# Editing an antibody Fv against KhpA

The target was the RNA-binding protein KhpA from a Candidatus Beckwithbacteria bacterium: MQELLHYILEGIVDHPEDIEIRGNESEFGFINLEVKVNPEDMGKVIGKRGQTIGAIRKLLRVKAIKLGKRFQLTLLDEQQKD

The starting antibody Fv was: VH: QVQLVQSGPEVKKPGTSMKISCKASGFTFTNYSIQWVRQARGQRLEWIGWINTYDGDTNYAQKFQERVTITRDMSTSTAYMELSSLRSEDTAVYYCAAEDNTLPGLLYWGQGTLVTVSS VL: DIQMTQSPSSLSASVGDRVTITCRASQSVGKLLNWYQQKPGRAPKLLIYAASRLGSGVPSRFSGSGSGTDFTLTISSLQPEDFATYYCQQGMLLSGTFGQGTKLEIK

Structure prediction before any mutation:
């Protein structure tokens, strides 16, 4: 999961050295991937109307389903909303 | 105080659609999935599907795949379930329930919504 | 799809009895098996999650065991408030199938 995500982001961002990915997996197979990129690259990762990040989530979901797991992809530096 | 509050009972004719709301309060909405379960009178619990409240991803039971749509509105912390092409066998109490993203089990349940499908 | 079969479908017992309810999955679910209690006219309540872990506020007379395909819910000393229908549910990774339920009646 993390290696696939890193590979995809390297092809998108201008500052691949700033990519940080942390993975947490619950005891019961829920995976949370937390991603930080250079602020200048955030727009490239999200894409117009979220199209790029949406595509990334779909690809990772296919892999997670093959592993029998759920996942969530969280972009760090998003504003907290209630 | 944790609550899931569902919209009120509905009476529907066959062939129409119904849509139930489920408003969450007292917990961080995006830390839980919202799932939908129904129960006809005297029958077992039947799982319909769920939604990830953070990214909107859904998964539906095969039986409902062609007729159900589950959505959420993050700004109001509300999930919705719409069932189309209603039949009399869709008469049931419909529940929403919340599962923590890291722990299995439907911990919080709404009060239930009775949907009656009759001509 | 994973089928969940409970037995017995109904059961009568006296206060103080030890009660055992079983649930069988058509294929292994590991430990991803939950138990719920439902009283007439009310939403279900989570009793046991992950086969053996007690839900919040659930009395210690309830216990769960098993892994793979065979699971058991046990009430060690039945109380009057325990009359209800009990459901097992396989884990929520890809689907969430419930068993048919076991109705527990107090003599």
């Amino acid at each position: 999961m993390q290696e696939l995500l890193h590979y995809i982001l390297e092809g998108i961002v201008d500052h691949p050295e700033d990519i940080e990915i942390r993975g947490n997996e619950s005891e019961f197979g829920f995976i949370n991937l937390e991603v930080k990129v250079n602020p200048e690259d955030m727009g490239k990762v999200i894409g117009k109307r979220g199209q790029t990040i949406g595509a990334i989530r779909k690809l990772l979901r296919v892999k997670a389903i093959k592993l029998g797991k759920r996942f969530q992809l969280t972009l760090l530096d998003e504003q907290q909303k209630d | 105080q944790v609550q899931l509050v569902q919209s009120g009972p509905e009476v529907k004719k066959p062939g129409t659609s119904m849509k139930i709301s489920c408003k969450a309060s007292g917990f961080t909405f995006t830390n839980y999935s919202i799932q939908w379960v129904r129960q006809a009178r005297g029958q077992r619990l039947e799982w319909i599907g769920w939604i990830n409240t953070y990214d909107g991803d859904t998964n539906y039971a095969q039986k409902f795949q062609e007729r159900v749509t589950i959505t959420r509105d993050m700004s109001t912390s509300t999930a919705y379930m719409e069932l189309s092409s209603l039949r009399s066998e869709d008469t049931a109490v419909y529940y929403c329930a919340a599962e923590d993203n890291t722990l299995p089990g439907l911990l919080y349940w709404g009060q239930g919504t009775l949907v009656t499908v009759s001509s | 799809d994973i089928q969940m079969t409970q037995s017995p479908s109904s059961l009568s017992a006296s206060v103080g009895d030890r009660v055992t309810i079983t649930c069988r999955a058509s294929q292994s679910v590991g430990k991803l098996l939950n138990w719920y209690q439902q009283k007439p006219g009310r939403a279900p309540k989570l009793l046991i999650y992950a086969a053996s872990r007690l839900g919040s506020g659930v009395p210690s007379r309830f216990s769960g065991s098993g892994s793979g395909t065979d699971f058991t819910l046990t009430i060690s000393s039945l109380q009057p408030e325990d009359f209800a229908t009990y459901y097992c549910q396989q884990g929520m990774l890809l689907s969430g199938t419930f068993g048919q339920g076991t109705k527990l009646e107090i003599k």

The target site spanned helical residues R57, R61 and I65 to L67, strand residues including S26, F30, N32, R70 and Q72 to L75, and loop residues including E27, F28, G68 and K69. Binder residues are labelled heavy or light and numbered sequentially along each chain, not by an antibody scheme. All structures and binding effects were computed, not measured.

1. Heavy P104V edited CDR-H3 of the starting design, which had no reliable docking position and hence no assignable contacts. Predicted binding was weaker. The variant had no reliable position either, leaving the loss unexplained.

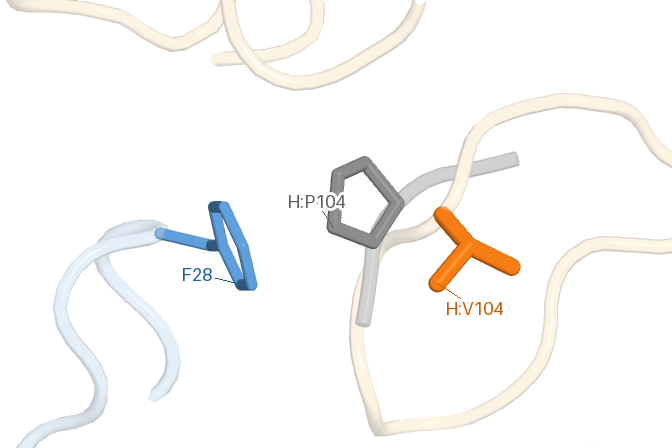
Heavy P104V near target F28, with the old side chain gray, the new one orange and target residues blue, as in all close-ups. Each close-up shows one of several predicted models, with close polar atoms joined by dashes; the discussion ignores those that don't recur across predictions.

2. Heavy D57Y replaced a CDR-H2 aspartate, again in the starting design. Predicted affinity was far higher, and this became the running best. The complex now had a defined pose, with the tyrosine against target R61. An aromatic ring can lie along an arginine side chain, which may have anchored the binder.

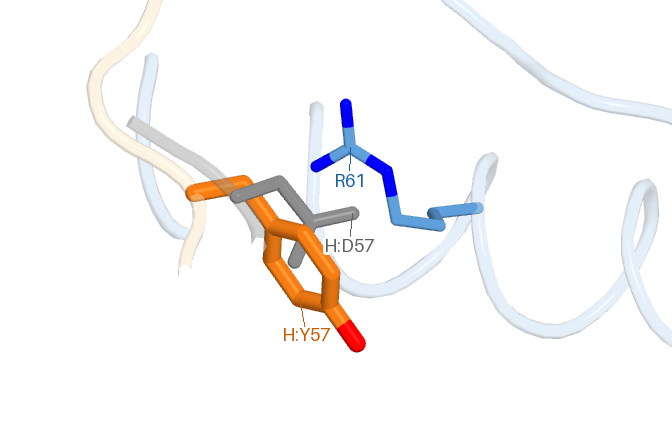
Heavy D57Y with target R61.

3. This variant combined heavy S33R, D55S and T102S with light L94Y. Heavy S33 had grazed target R70, heavy D55 had touched target R57 and formed a salt bridge with R61, heavy T102 had met target S26, and light L94 target I65. The modelled interaction got much weaker. The pose became uncertain; losing the salt bridge may have contributed, but no edit was isolated.

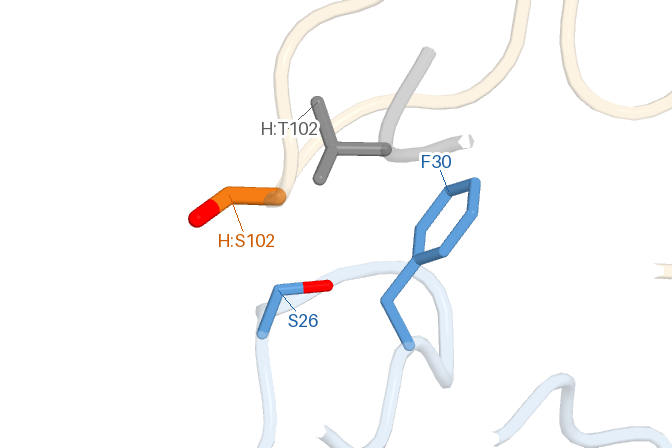
Heavy T102S with target S26 and F30.

4. Heavy L103K changed a CDR-H3 leucine resting on target F28. The edit was predicted to be very harmful. Lysine still reached F28, but neighbouring contacts rearranged, and heavy N101 left target F30. The charge may have suited this pose poorly, though the contacts give no clear cause.

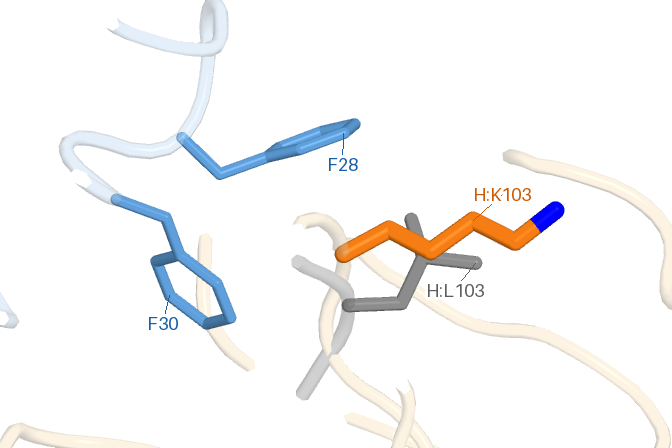
Heavy L103K with target F28 and F30.

5. Heavy Y54L, N101Y and T102L came with light A50Y. Heavy Y54 had lain against target Q72 and T74 and hydrogen-bonded to the L75 backbone. Heavy N101, heavy T102 and light A50 had touched target F30, S26 and F28, respectively. Predicted binding was far weaker. The pose shifted: heavy L54 kept only target T74, heavy Y57 left target R61, and heavy D55 switched its salt bridge to target R57. No single edit could be blamed.

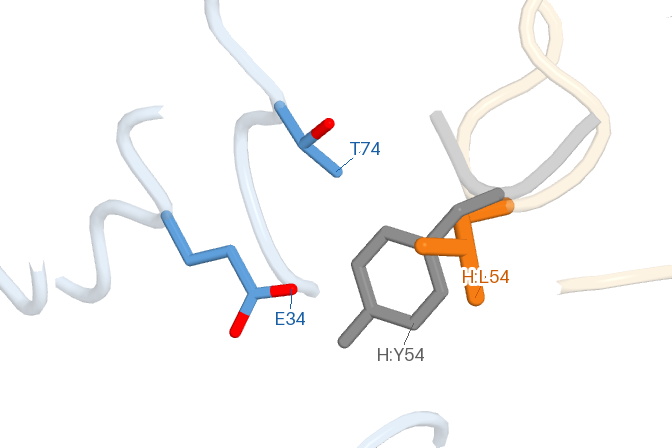
Heavy Y54L with target E34 and T74, the old binder overlaid on the new pose.

6. Heavy S33D, D55N, Y57S and T102F altered the residues touching, in turn, target R70, R57 and R61, R61 again, and S26. Predicted affinity fell steeply. No dependable pose remained, plausibly because both the acid and the ring facing target R61 were gone.

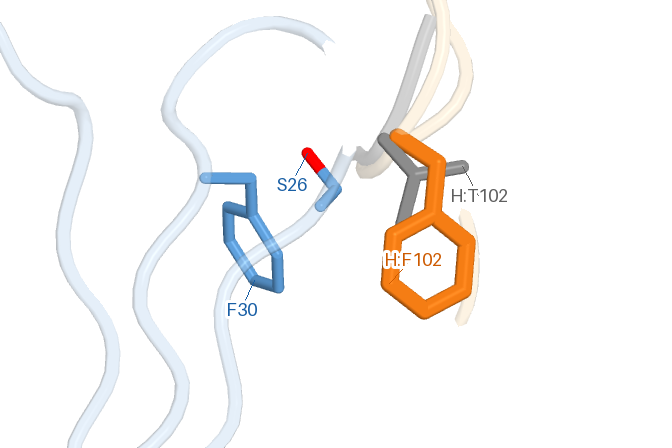
Heavy T102F with target S26 and F30, the variant overlaid on the earlier pose.

7. Light G30F added a ring to CDR-L1, where glycine had made no lasting target contact. The modelled interaction became far weaker. The binder could no longer be placed confidently, so contacts offer no explanation.

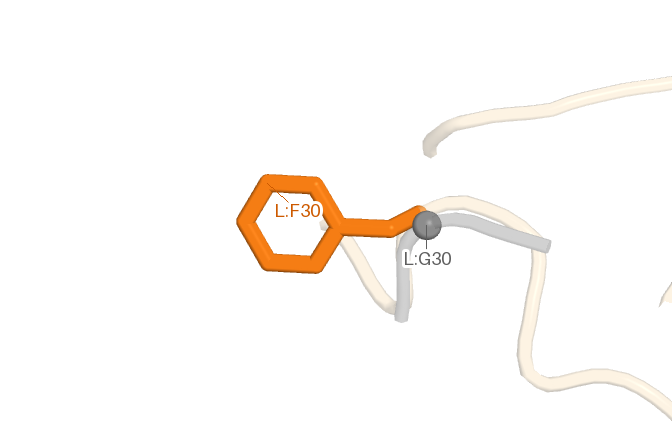
Light G30F overlaid on the earlier pose, with no target residue close enough to draw.

8. Heavy Y54T and L103K were joined by light M92L and L93Q. Heavy Y54 had engaged target Q72, T74 and L75, heavy L103 target F28, and light M92 target R70; light L93 had no steady partner. Predicted binding was stronger, and all four edits entered the running best. In a shifted pose, light L92 settled against target I65, G68 and K69, and light Q93 brushed I65. Heavy T54 touched target T74, heavy K103 stayed on target F28, and heavy D55 paired with target R57. Variant 5 had shown similar CDR-H2 changes, so the new light-chain packing was a likelier source of the gain, though no edit was isolated.

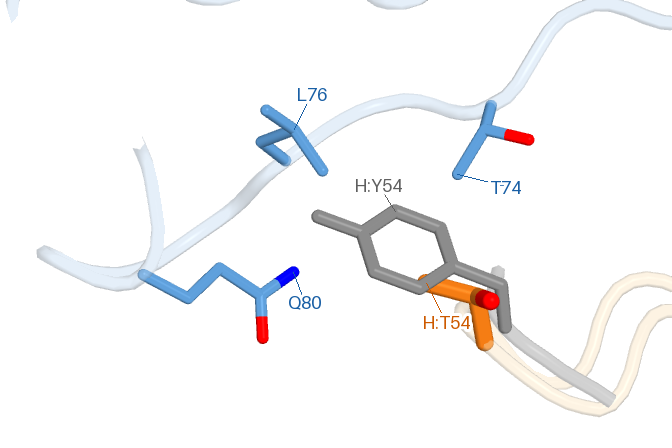
Heavy Y54T with target T74, L76 and Q80, the old binder overlaid on the new pose.

9. Heavy T102D changed a residue whose backbone hydrogen-bonded to target S26. Predicted affinity was about the same, and the edit was not kept. Aspartate preserved that bond, touched S26 and added a hydrogen bond to target N32, perhaps gaining only enough to repay the water it shed.

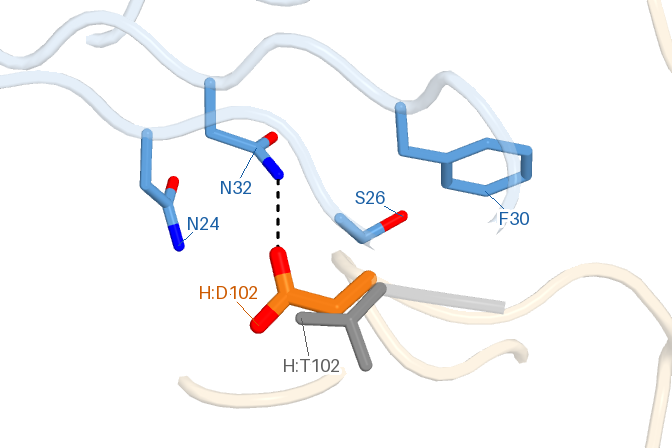
Heavy T102D with target N24, S26, F30 and N32.

10. Light G91D replaced a CDR-L3 glycine with a backbone hydrogen bond to target R70. It was predicted to be harmless but brought no gain, so glycine stayed. A salt bridge to R70 replaced the bond, apparently an even trade.

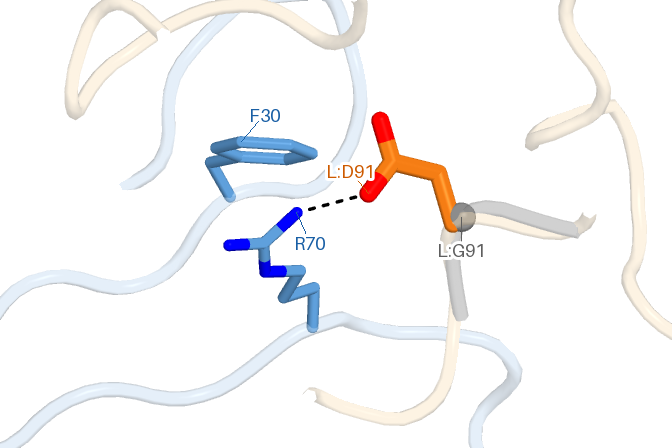
Light G91D with target F30 and R70.

11. Light Y49N removed a framework ring lying against target F28. Predicted binding was essentially unchanged, and tyrosine was retained. Asparagine lost the contact, suggesting that the other residues around F28 sufficed.

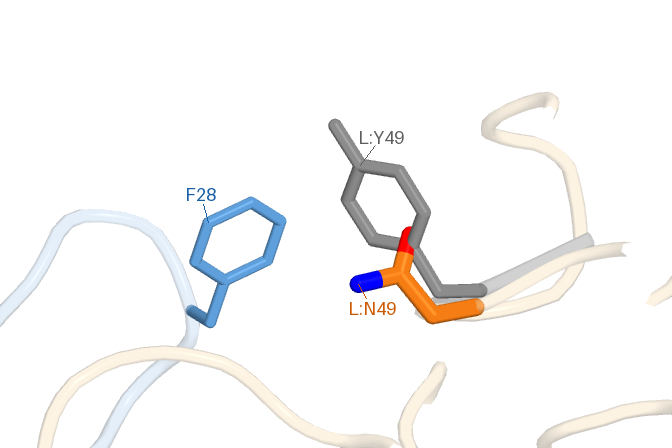
Light Y49N with target F28.

12. Light L92G deleted the side chain nestled against target I65, G68 and K69. Predicted affinity was much lower. Glycine held none of these contacts, the pose moved, and heavy N52 and T54 lost target T74. The leucine probably acted as a hydrophobic anchor for the whole pose.

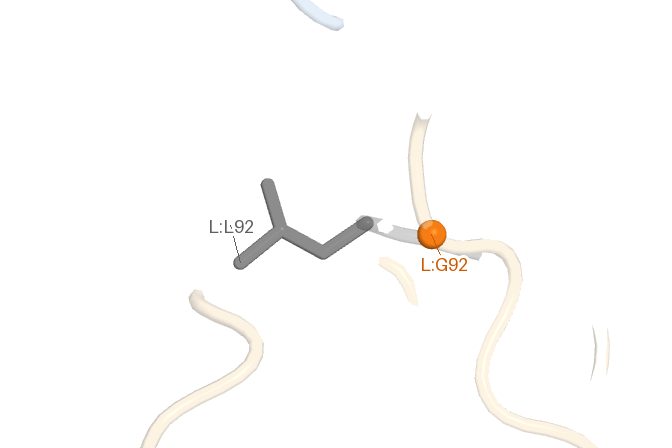
Light L92G, the old binder overlaid on the new pose, with no target residue close enough to draw.

13. Light G30F was tried on the current running best, where the glycine still lacked a steady contact. The edit was predicted to be helpful and was carried forward. The ring covered target L67 and G68, and light L94 gained target R61, although light L32 lost target F30. The contrast with variant 7 suggests that the pose adopted in variant 8 had brought a nonpolar patch within reach.

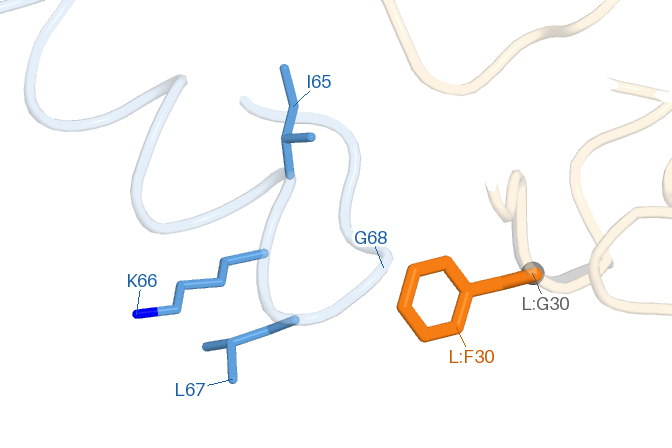
Light G30F with target I65, K66, L67 and G68.

14. Heavy D55E accompanied light Y49S, L92I and L94T. Heavy D55 had formed a salt bridge with target R57, touched T74 and hydrogen-bonded to the L75 backbone. Light Y49 had met target F28, light L92 target I65 and G68, and light L94 target R61. The modelled interaction got weaker. Heavy E55 kept the polar bonds and light I92 held its patch, but light S49 and T94 lost their former partners, and light R53 lost its salt bridge to target E27. These losses may have added up.

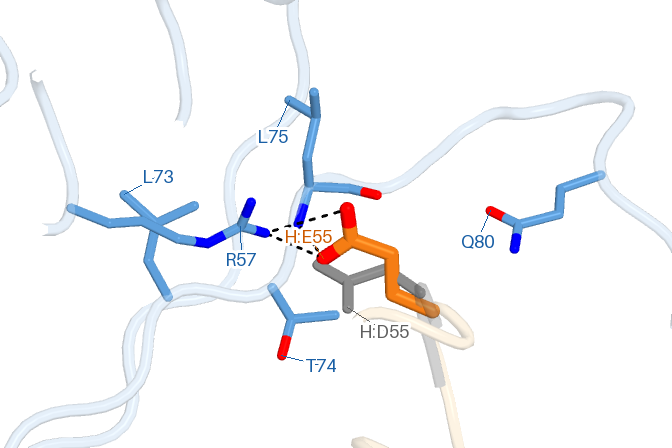
Heavy D55E with target R57, L73, T74, L75 and Q80.

15. Heavy D55E alone lengthened the acid contacting target R57, T74 and L75. Predicted affinity held level, and aspartate stayed. Glutamate preserved those contacts while neighbouring hydrogen bonds rearranged. Either acid seemed to serve, pointing to the light edits as the likely trouble in variant 14.

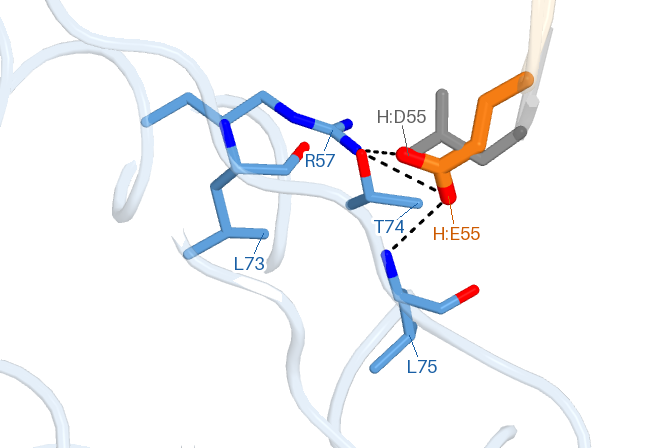
Heavy D55E with target R57, L73, T74 and L75.

16. Light L92R put a charge in place of the leucine against target I65 and G68. Predicted binding was weaker. Arginine touched I65 and hydrogen-bonded to its backbone but lost G68, and light L94 left target R61. A compact nonpolar side chain probably fitted better beside this lysine-flanked patch.

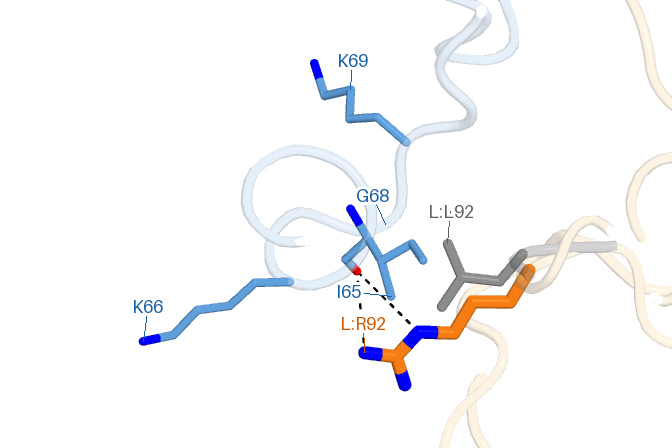
Light L92R with target I65, K66, G68 and K69.

The overall best was variant 13, carrying heavy Y54T, D57Y and L103K and light G30F, M92L and L93Q. It had a confidently modelled interface and far higher predicted affinity than the start: VH: QVQLVQSGPEVKKPGTSMKISCKASGFTFTNYSIQWVRQARGQRLEWIGWINTTDGYTNYAQKFQERVTITRDMSTSTAYMELSSLRSEDTAVYYCAAEDNTKPGLLYWGQGTLVTVSS VL: DIQMTQSPSSLSASVGDRVTITCRASQSVFKLLNWYQQKPGRAPKLLIYAASRLGSGVPSRFSGSGSGTDFTLTISSLQPEDFATYYCQQGLQLSGTFGQGTKLEIK

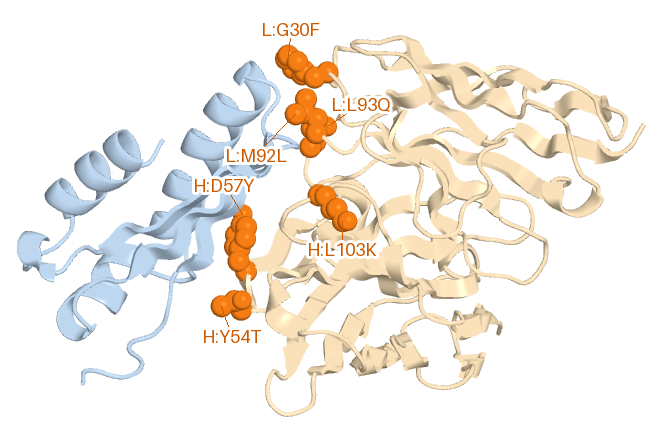
The final complex, with the target pale blue, the binder pale orange and side chains differing from the start as orange spheres.

The predictions favored nonpolar cover for target I65, L67 and G68: leucine at light 92 and, in the later pose only, phenylalanine at light 30. Target R57 and R61 suited tyrosine at heavy 57, with either acid at heavy 55. In the final model, heavy K103 and P104 and light Y49, A50 and R53 surrounded target F28, while heavy E99 and light R53 paired with target R70 and E27, though these salt bridges were never tested alone. Added acids at heavy 102 and light 91 brought no predicted gain. The predictions argued against glycine or arginine at light 92, and against assuming that an edit such as heavy L103K or light G30F behaves alike in every background.